The target was a lipoprotein SmpA/OmlA domain-containing protein from Thalassospira.

Target sequence: MPPHVKAIIAPLLAILLISCDDGTGYYREKINELVPIGTTEQVTLEEVTGIGWIYTYDPLDNSYLVYDPKQNENTFVRVGIKIYLDDQRKVKNINIRSFANFM

Starting nanobody, numbered sequentially: QVKLQESGGGLVQPGGSLRLSCASSVPVTSFNYVGWYRQAPGKQRELVAGIYSSGGTDYADSVKGRFTISRDDAKNTVFLQMNSLTTEDTAVYYCNALQLLAGFLFDYWGQGTQVTVSS

Structure prediction before any mutation:
């Protein structure tokens, strides 16, 4: 393997690892800490607004889109959080969503 | 179509004041968050101040106590009062509004207004 190819492979692996943890890990850990499965709607909104995050309700799938307005806009991807409620309005599932930062 | 228009920039001496305005073509109450950003030449764009729909505010450490963000819902306008200006405040200032609707994030930007602090 040529020396230039070896160098390329090593940086590509580092880039891939960074991309996998590029802000989504922080938001996944933070939201699961704040709003475990089974948390009520009221407590969920209190917790997310308490740390300065904004939200909107989507009645089509009974969920909240939650967003940190102070995310570093200079990254390639912005991170949003979808919080799904069950019929008793308690958290049943949380998904991380990505938005393109070049919009 | 949502439009944001900044005004109030200009040339000012150190220690001076300016008031920036961000006029919106739609009610500012429809935004979840409105931020003032600035970008100096060769630097990354940075959040300077933000205001939530609830009225809560955020400030960068470099401007706390000198800058005040406010909102006038009747005028559909967000303001940035900038006092005790220094040459480090020289930048293009941009208004940005975030709107969360139906599971989507909408991100609106004005064209910017130049602020120059020079003796």
């Amino acid at each position: 393997m040529p020396p230039h190819v070896k160098a390329i492979i090593a940086p590509l692996l580092a880039i891939l690892l960074i991309s996998c943890d590029d802000g989504t890990g922080y938001y996944r850990e933070k939201i699961n800490e704040l709003v475990p499965i089974g948390t009520t709607e009221q407590v969920t909104l209190e917790e997310v607004t308490g740390i300065g995050w904004i939200y909107t309700y989507d009645p089509l799938d009974n969920s909240y889109l939650v967003y940190d307005p102070k995310q570093n806009e200079n990254t390639f991807v912005r991170v949003g959080i979808k919080i799904y409620l069950d019929d008793q309005r308690k958290v049943k599932n949380i998904n991380i969503r990505s938005f393109a930062n070049f919009m | 179509q949502v439009k944001l228009q900044e005004s109030g920039g200009g040339l000012v001496q150190p220690g001076g004041s300016l008031r920036l305005s961000c006029a919106s073509s739609v009610p500012v109450t429809s935004f979840n968050y409105v931020g003032w950003y600035r970008q100096a030449p060769g630097k990354q764009r940075e959040l300077v101040a933000g205001i939530y729909s609830s009225g809560g505010t955020d400030y960068a450490d470099s401007v706390k106590g000198r800058f005040t963000i406010s909102r006038d819902d009747a005028k559909n306008t967000v303001f940035l009062q900038m006092n005790s200006l220094t040459t480090e405040d020289t930048a293009v200032y941009y208004c940005n509004a975030l709107q969360l609707l139906a599971g989507f994030l909408f991100d609106y930007w004005g064209q910017g207004t130049q602020v120059t602090v020079s003796s």

All structures and binding changes described here were computed predictions, not experimental observations.

## Trial 1

The N32A+D58A+L101F+L105M variant's affinity was estimated to be far lower than that of the starting design. Binder A58 gave up the salt bridge to target K70, and binder A32 only grazed target I54. Binder M105 added packing against target R78, while binder F101 stayed peripheral. The lost contacts plausibly outweighed the gains, though no mutation was isolated.

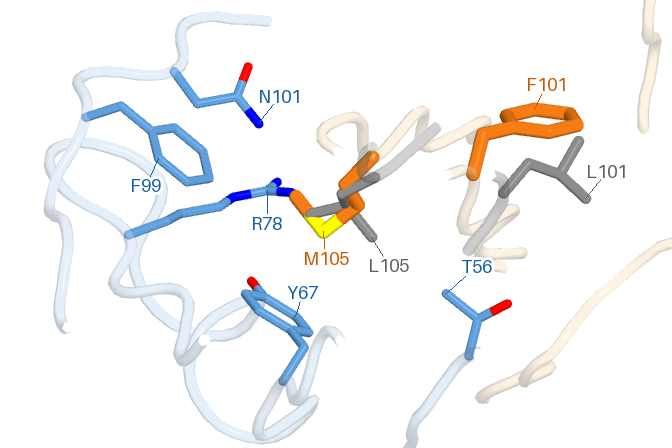
L105M and L101F near target T56, Y67, R78 and F99, with old side chains gray, new ones orange and target residues blue. The close-ups each come from a single predicted structure, whose polar contacts are dashed; the text follows the consensus of the predictions, so the two can differ.

## Trial 2

What Y52S+L100V+A102N+L105I did to predicted binding was weaken it greatly. In CDR2, binder Y52 had hydrogen-bonded to the backbone of target G52 and lain against target G52, I54 and P69; serine kept none of this. In CDR3, binder V100 lost target I54, Y55 and Y67 while picking up L65, and the pose shifted. The smaller side chains probably covered this largely hydrophobic surface less well.

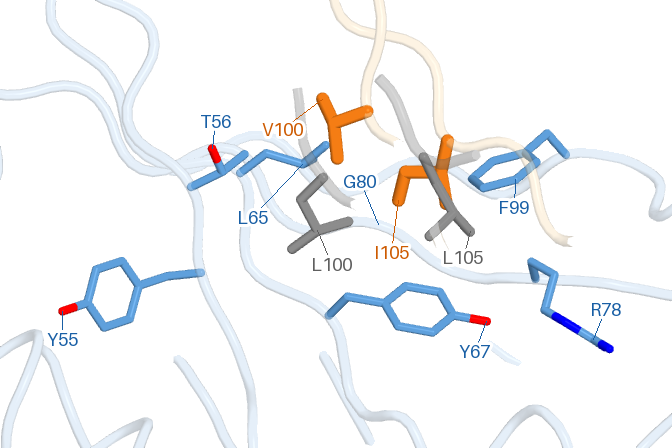
L105I and L100V near target T56, L65, Y67 and F99.

## Trial 3

With G103Y, predicted binding went down sharply. The backbone of binder G103, in CDR3, had hydrogen-bonded to target R97. Tyrosine lost that bond and only brushed target D58, L65 and R97, suggesting that a bulky ring fitted poorly at this charged site.

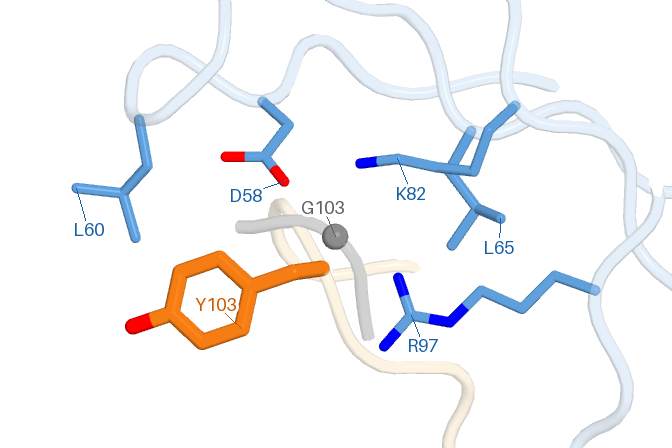
G103Y near target D58, L65, K82 and R97.

## Trial 4

The N96K+L101Y+L105M+D107N variant's affinity was estimated to be higher than that of the starting design, and it became the running best. Binder N96 had made no lasting contact, whereas lysine formed a salt bridge with E73 in a target loop. Binder N107 gave up the salt bridge to target R78, but binder M105 now packed against that arginine as well as target Y67 and F99. Binder Y101 remained peripheral, and binder G103 lost its bond to target R97.

The new charge pair and the reach of the flexible methionine were plausible contributors, but neither was tested alone.

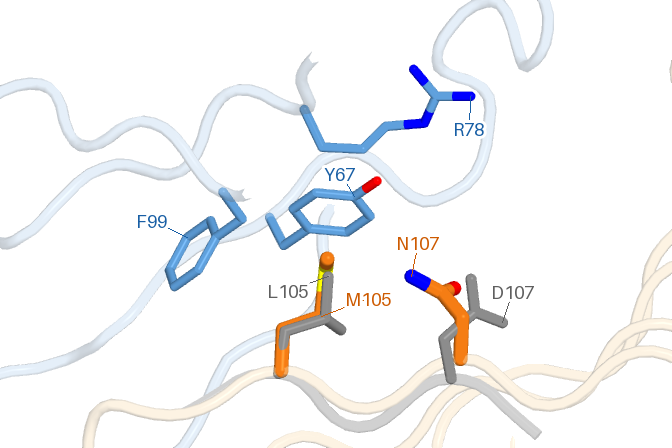
L105M and D107N near target Y67, R78 and F99.

## Trial 5

N32E+Y52F+Y101S+G103E was predicted to weaken binding greatly. Binder F52 kept its packing but lacked the hydroxyl that had bonded to target G52. Binder E103 formed salt bridges with target K82 and R97, yet also approached the like charges of target D58 and D61. Binder E32 still rested on target I54, and binder S101 made only glancing contacts. Repulsion or the missing hydrogen bond could have contributed to the drop.

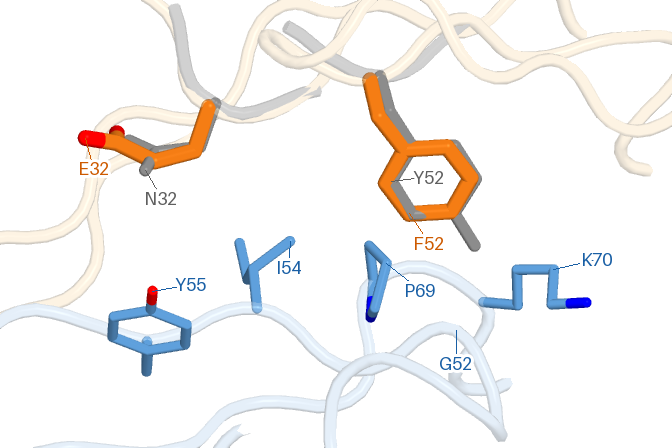
Y52F and N32E near target G52, I54 and P69.

## Trial 6

With G103D, predicted binding went up, and the mutation joined the running best. Glycine had only skimmed the target. Aspartate formed salt bridges with K82 and R97 on the target's strands and restored the backbone hydrogen bond to R97.

Here the gain belonged to a single mutation. Being shorter than glutamate, aspartate may have reached the basic pair without crowding the nearby acids, although glutamate had not been tested alone.

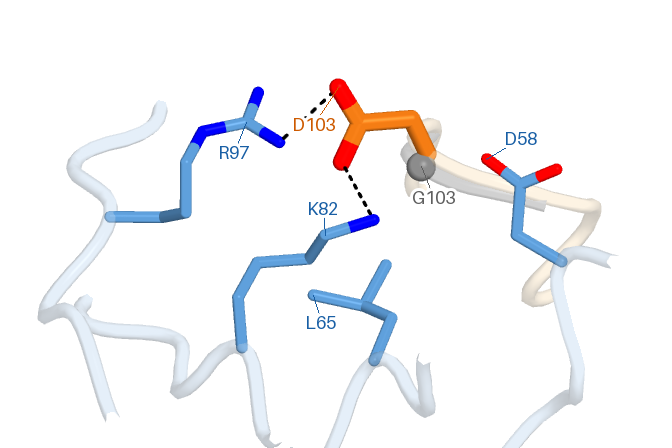
G103D near target K82 and R97, with the old binder laid onto the new pose.

## Trial 7

The N32Q+D58S+L100Q+D103P variant's affinity was estimated to be far below that of the running best. The binder adopted a different pose, in which its residues 32, 58 and 100 had no stable contacts. Binder P103 lay against target F99, without the salt bridges to target K82 and R97. Removing two acids and a hydrophobic leucine together probably left too little to hold the earlier pose.

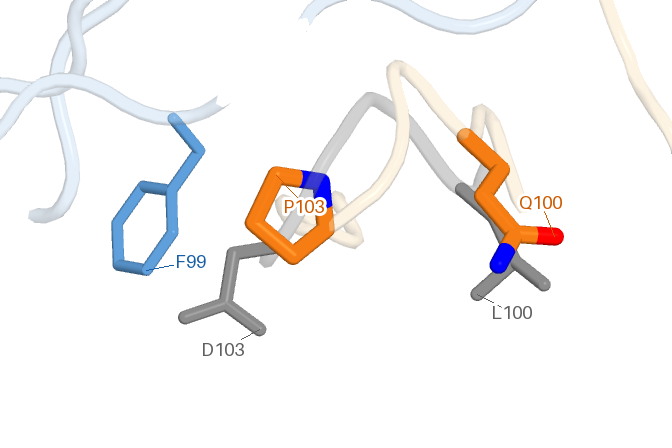
D103P and L100Q with target F99, the old binder laid onto the new pose.

## Trial 8

What D103W did to modelled binding was weaken it severely. Tryptophan lost both salt bridges and the backbone hydrogen bond, and merely grazed target L65, R97 and F99. As with tyrosine, a large ring apparently found little useful packing here.

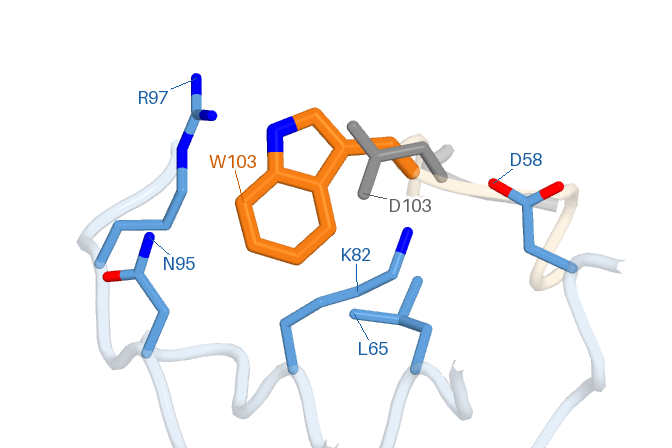
D103W near target L65, K82 and R97.

## Trial 9

With Y33T+D58N+D103T+Y108N, predicted binding fell steeply. No reliable pose emerged, so only the old contacts could be interpreted. Binder Y33 had rested on target P69, and the two binder aspartates had paired with target K70, K82 and R97. Losing these seemed a likelier cause than replacing binder Y108, which had no persistent contact.

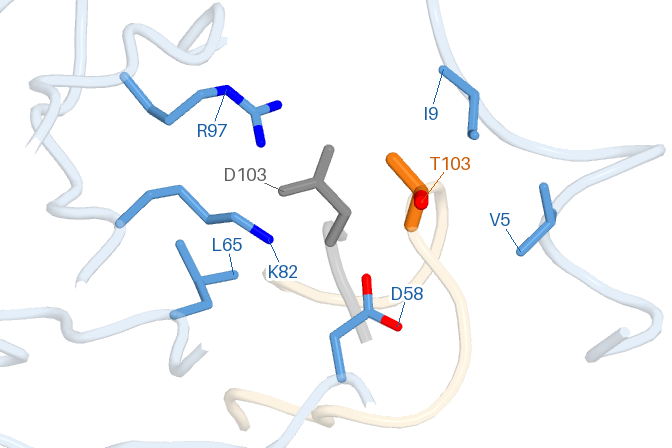
D103T near target K82 and R97, with the variant laid onto the earlier design's pose.

## Trial 10

The K96N+L100I+A102G+F106L variant's affinity was estimated to be much lower than that of the running best, and its pose was uncertain. The mutations removed the lysine paired with target E73, reshaped the leucine lying across the target's strands, and took away the methyl group resting on target D58. Binder F106 had made no stable contact. Their separate effects could not be resolved.

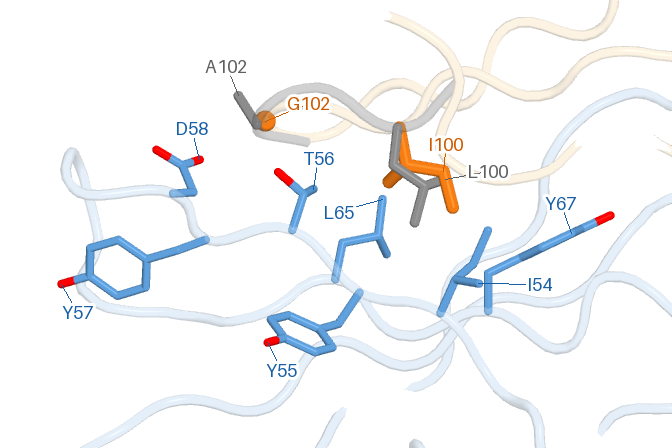
L100I and A102G near target I54, T56, D58 and Y67.

## Trial 11

F106Y was predicted to leave binding about as it was, and was not carried forward. Neither ring at this CDR3 position engaged the target consistently, which probably explained the tolerance. A hydrogen bond appeared between binder Y37 and target E73 without any clear benefit.

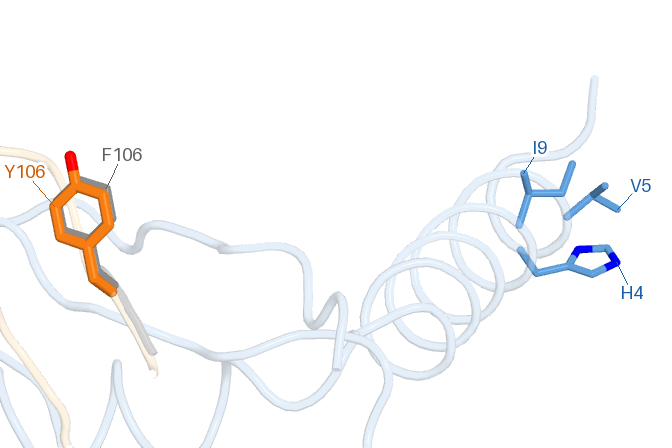
F106Y with target H4, V5 and I9.

## Trial 12

With N32D+L100V+Y101I+D103G, computed binding went far down, and the binder could not be placed with confidence. Glycine removed the charge that had paired with target K82 and R97, valine shortened a well-packed leucine, and aspartate put a charge where binder N32 had met the nonpolar target I54. Any of these could have hurt. Binder Y101 had only brushed target T56.

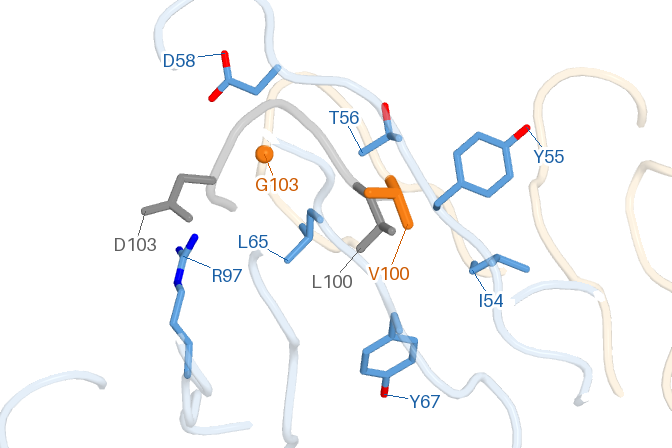
L100V and D103G near target I54, T56, Y67 and R97.

## Trial 13

The Y33L variant's affinity was estimated to be far lower than that of the running best. Binder Y33, in CDR1, had packed against target P69, and this mutation alone left no dependable pose. Aromatic rings often stack well on proline, so the site may have needed a flat ring rather than hydrophobicity alone.

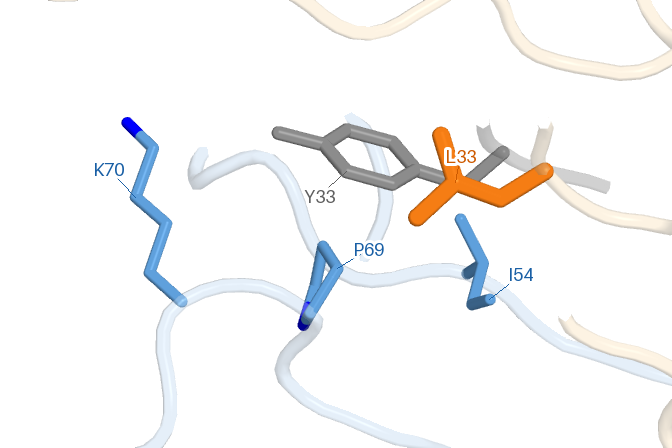
Y33L near target I54, P69 and K70.

## Trial 14

What Y52P+L100Q+Y101R+D103E did to predicted binding was weaken it greatly. The pose was unresolved, leaving any explanation tentative. Proline removed the ring and hydroxyl that had engaged target G52, and glutamine made the binder's partner for target I54 and Y67 polar. Glutamate lengthened the acid facing target K82 and R97, while arginine added charge at the periphery.

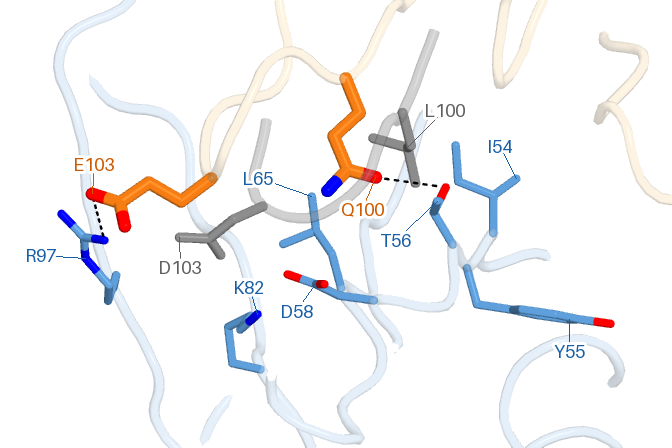
L100Q and D103E near target I54, T56, K82 and R97.

## Trial 15

With N32V+Y33L+K96Y+M105Y, expected binding dropped sharply, again without a trustworthy pose. Y33L had been very damaging alone and might have sufficed. The variant also lost the positive partner of target E73 and altered the residues that had packed against target I54, Y67, R78 and F99.

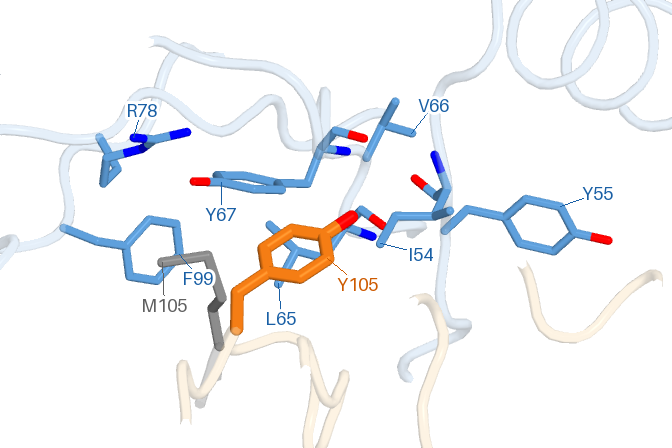
M105Y near target Y67, R78 and F99, with the variant laid onto the earlier design's pose.

## Trial 16

The L100Q+A102K+D103Y+M105W variant's affinity was estimated to be far below that of the running best. Binder Q100 hydrogen-bonded to target T56 but lost target I54, Y55 and Y67. Binder K102 no longer packed against target D58, and binder Y103 lacked both salt bridges. Binder W105 moved toward target I54, L65 and V66, and binder L98 lost target I54. The new contacts apparently could not replace the old ones.

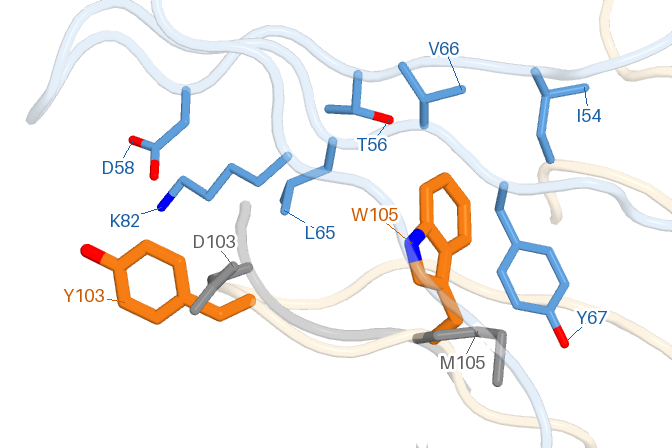
M105W and D103Y near target I54, L65, Y67 and K82.

## What the target wanted

The best design overall was that of trial 6, which carried N96K+L101Y+G103D+L105M+D107N. It had a confidently modelled interface and was predicted to bind more strongly than the starting nanobody.

Final sequence: QVKLQESGGGLVQPGGSLRLSCASSVPVTSFNYVGWYRQAPGKQRELVAGIYSSGGTDYADSVKGRFTISRDDAKNTVFLQMNSLTTEDTAVYYCKALQLYADFMFNYWGQGTQVTVSS

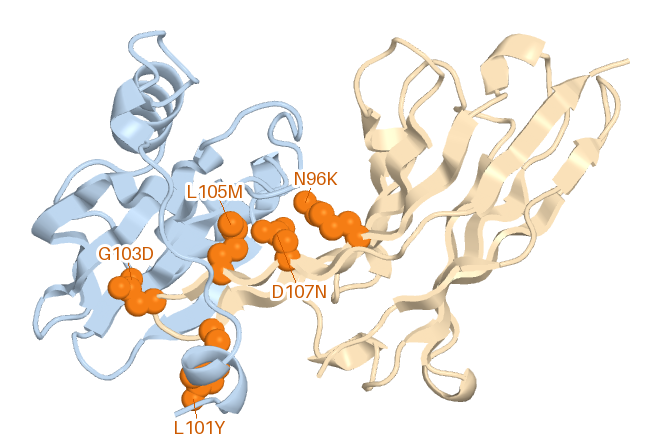
The final complex, with the target pale blue, the binder pale orange and side chains that differ from the start as orange spheres.

The predictions favored hydrophobic packing supported by matched charges. Binder L98, L100 and M105 covered the target's strands around I54, Y67 and F99. Binder Y33 and Y52 set aromatic rings against target P69, with Y52 also bonding to the backbone of target G52. Binder D58 paired with target K70, binder K96 with target E73, and binder D103 with target K82 and R97. The binder's framework, including Y37, R45, L47 and W109, held the target loop from K70 to N74.

Single mutations gave the firmest guidance: the predictions favored tyrosine over leucine at binder position 33, and aspartate over glycine or bulky aromatics at 103, while 106 accepted either phenylalanine or tyrosine. Combined mutations suggested, less certainly, avoiding β-branched or polar residues at binder position 100, replacement of Y52, and loss of the charges at 58 and 96.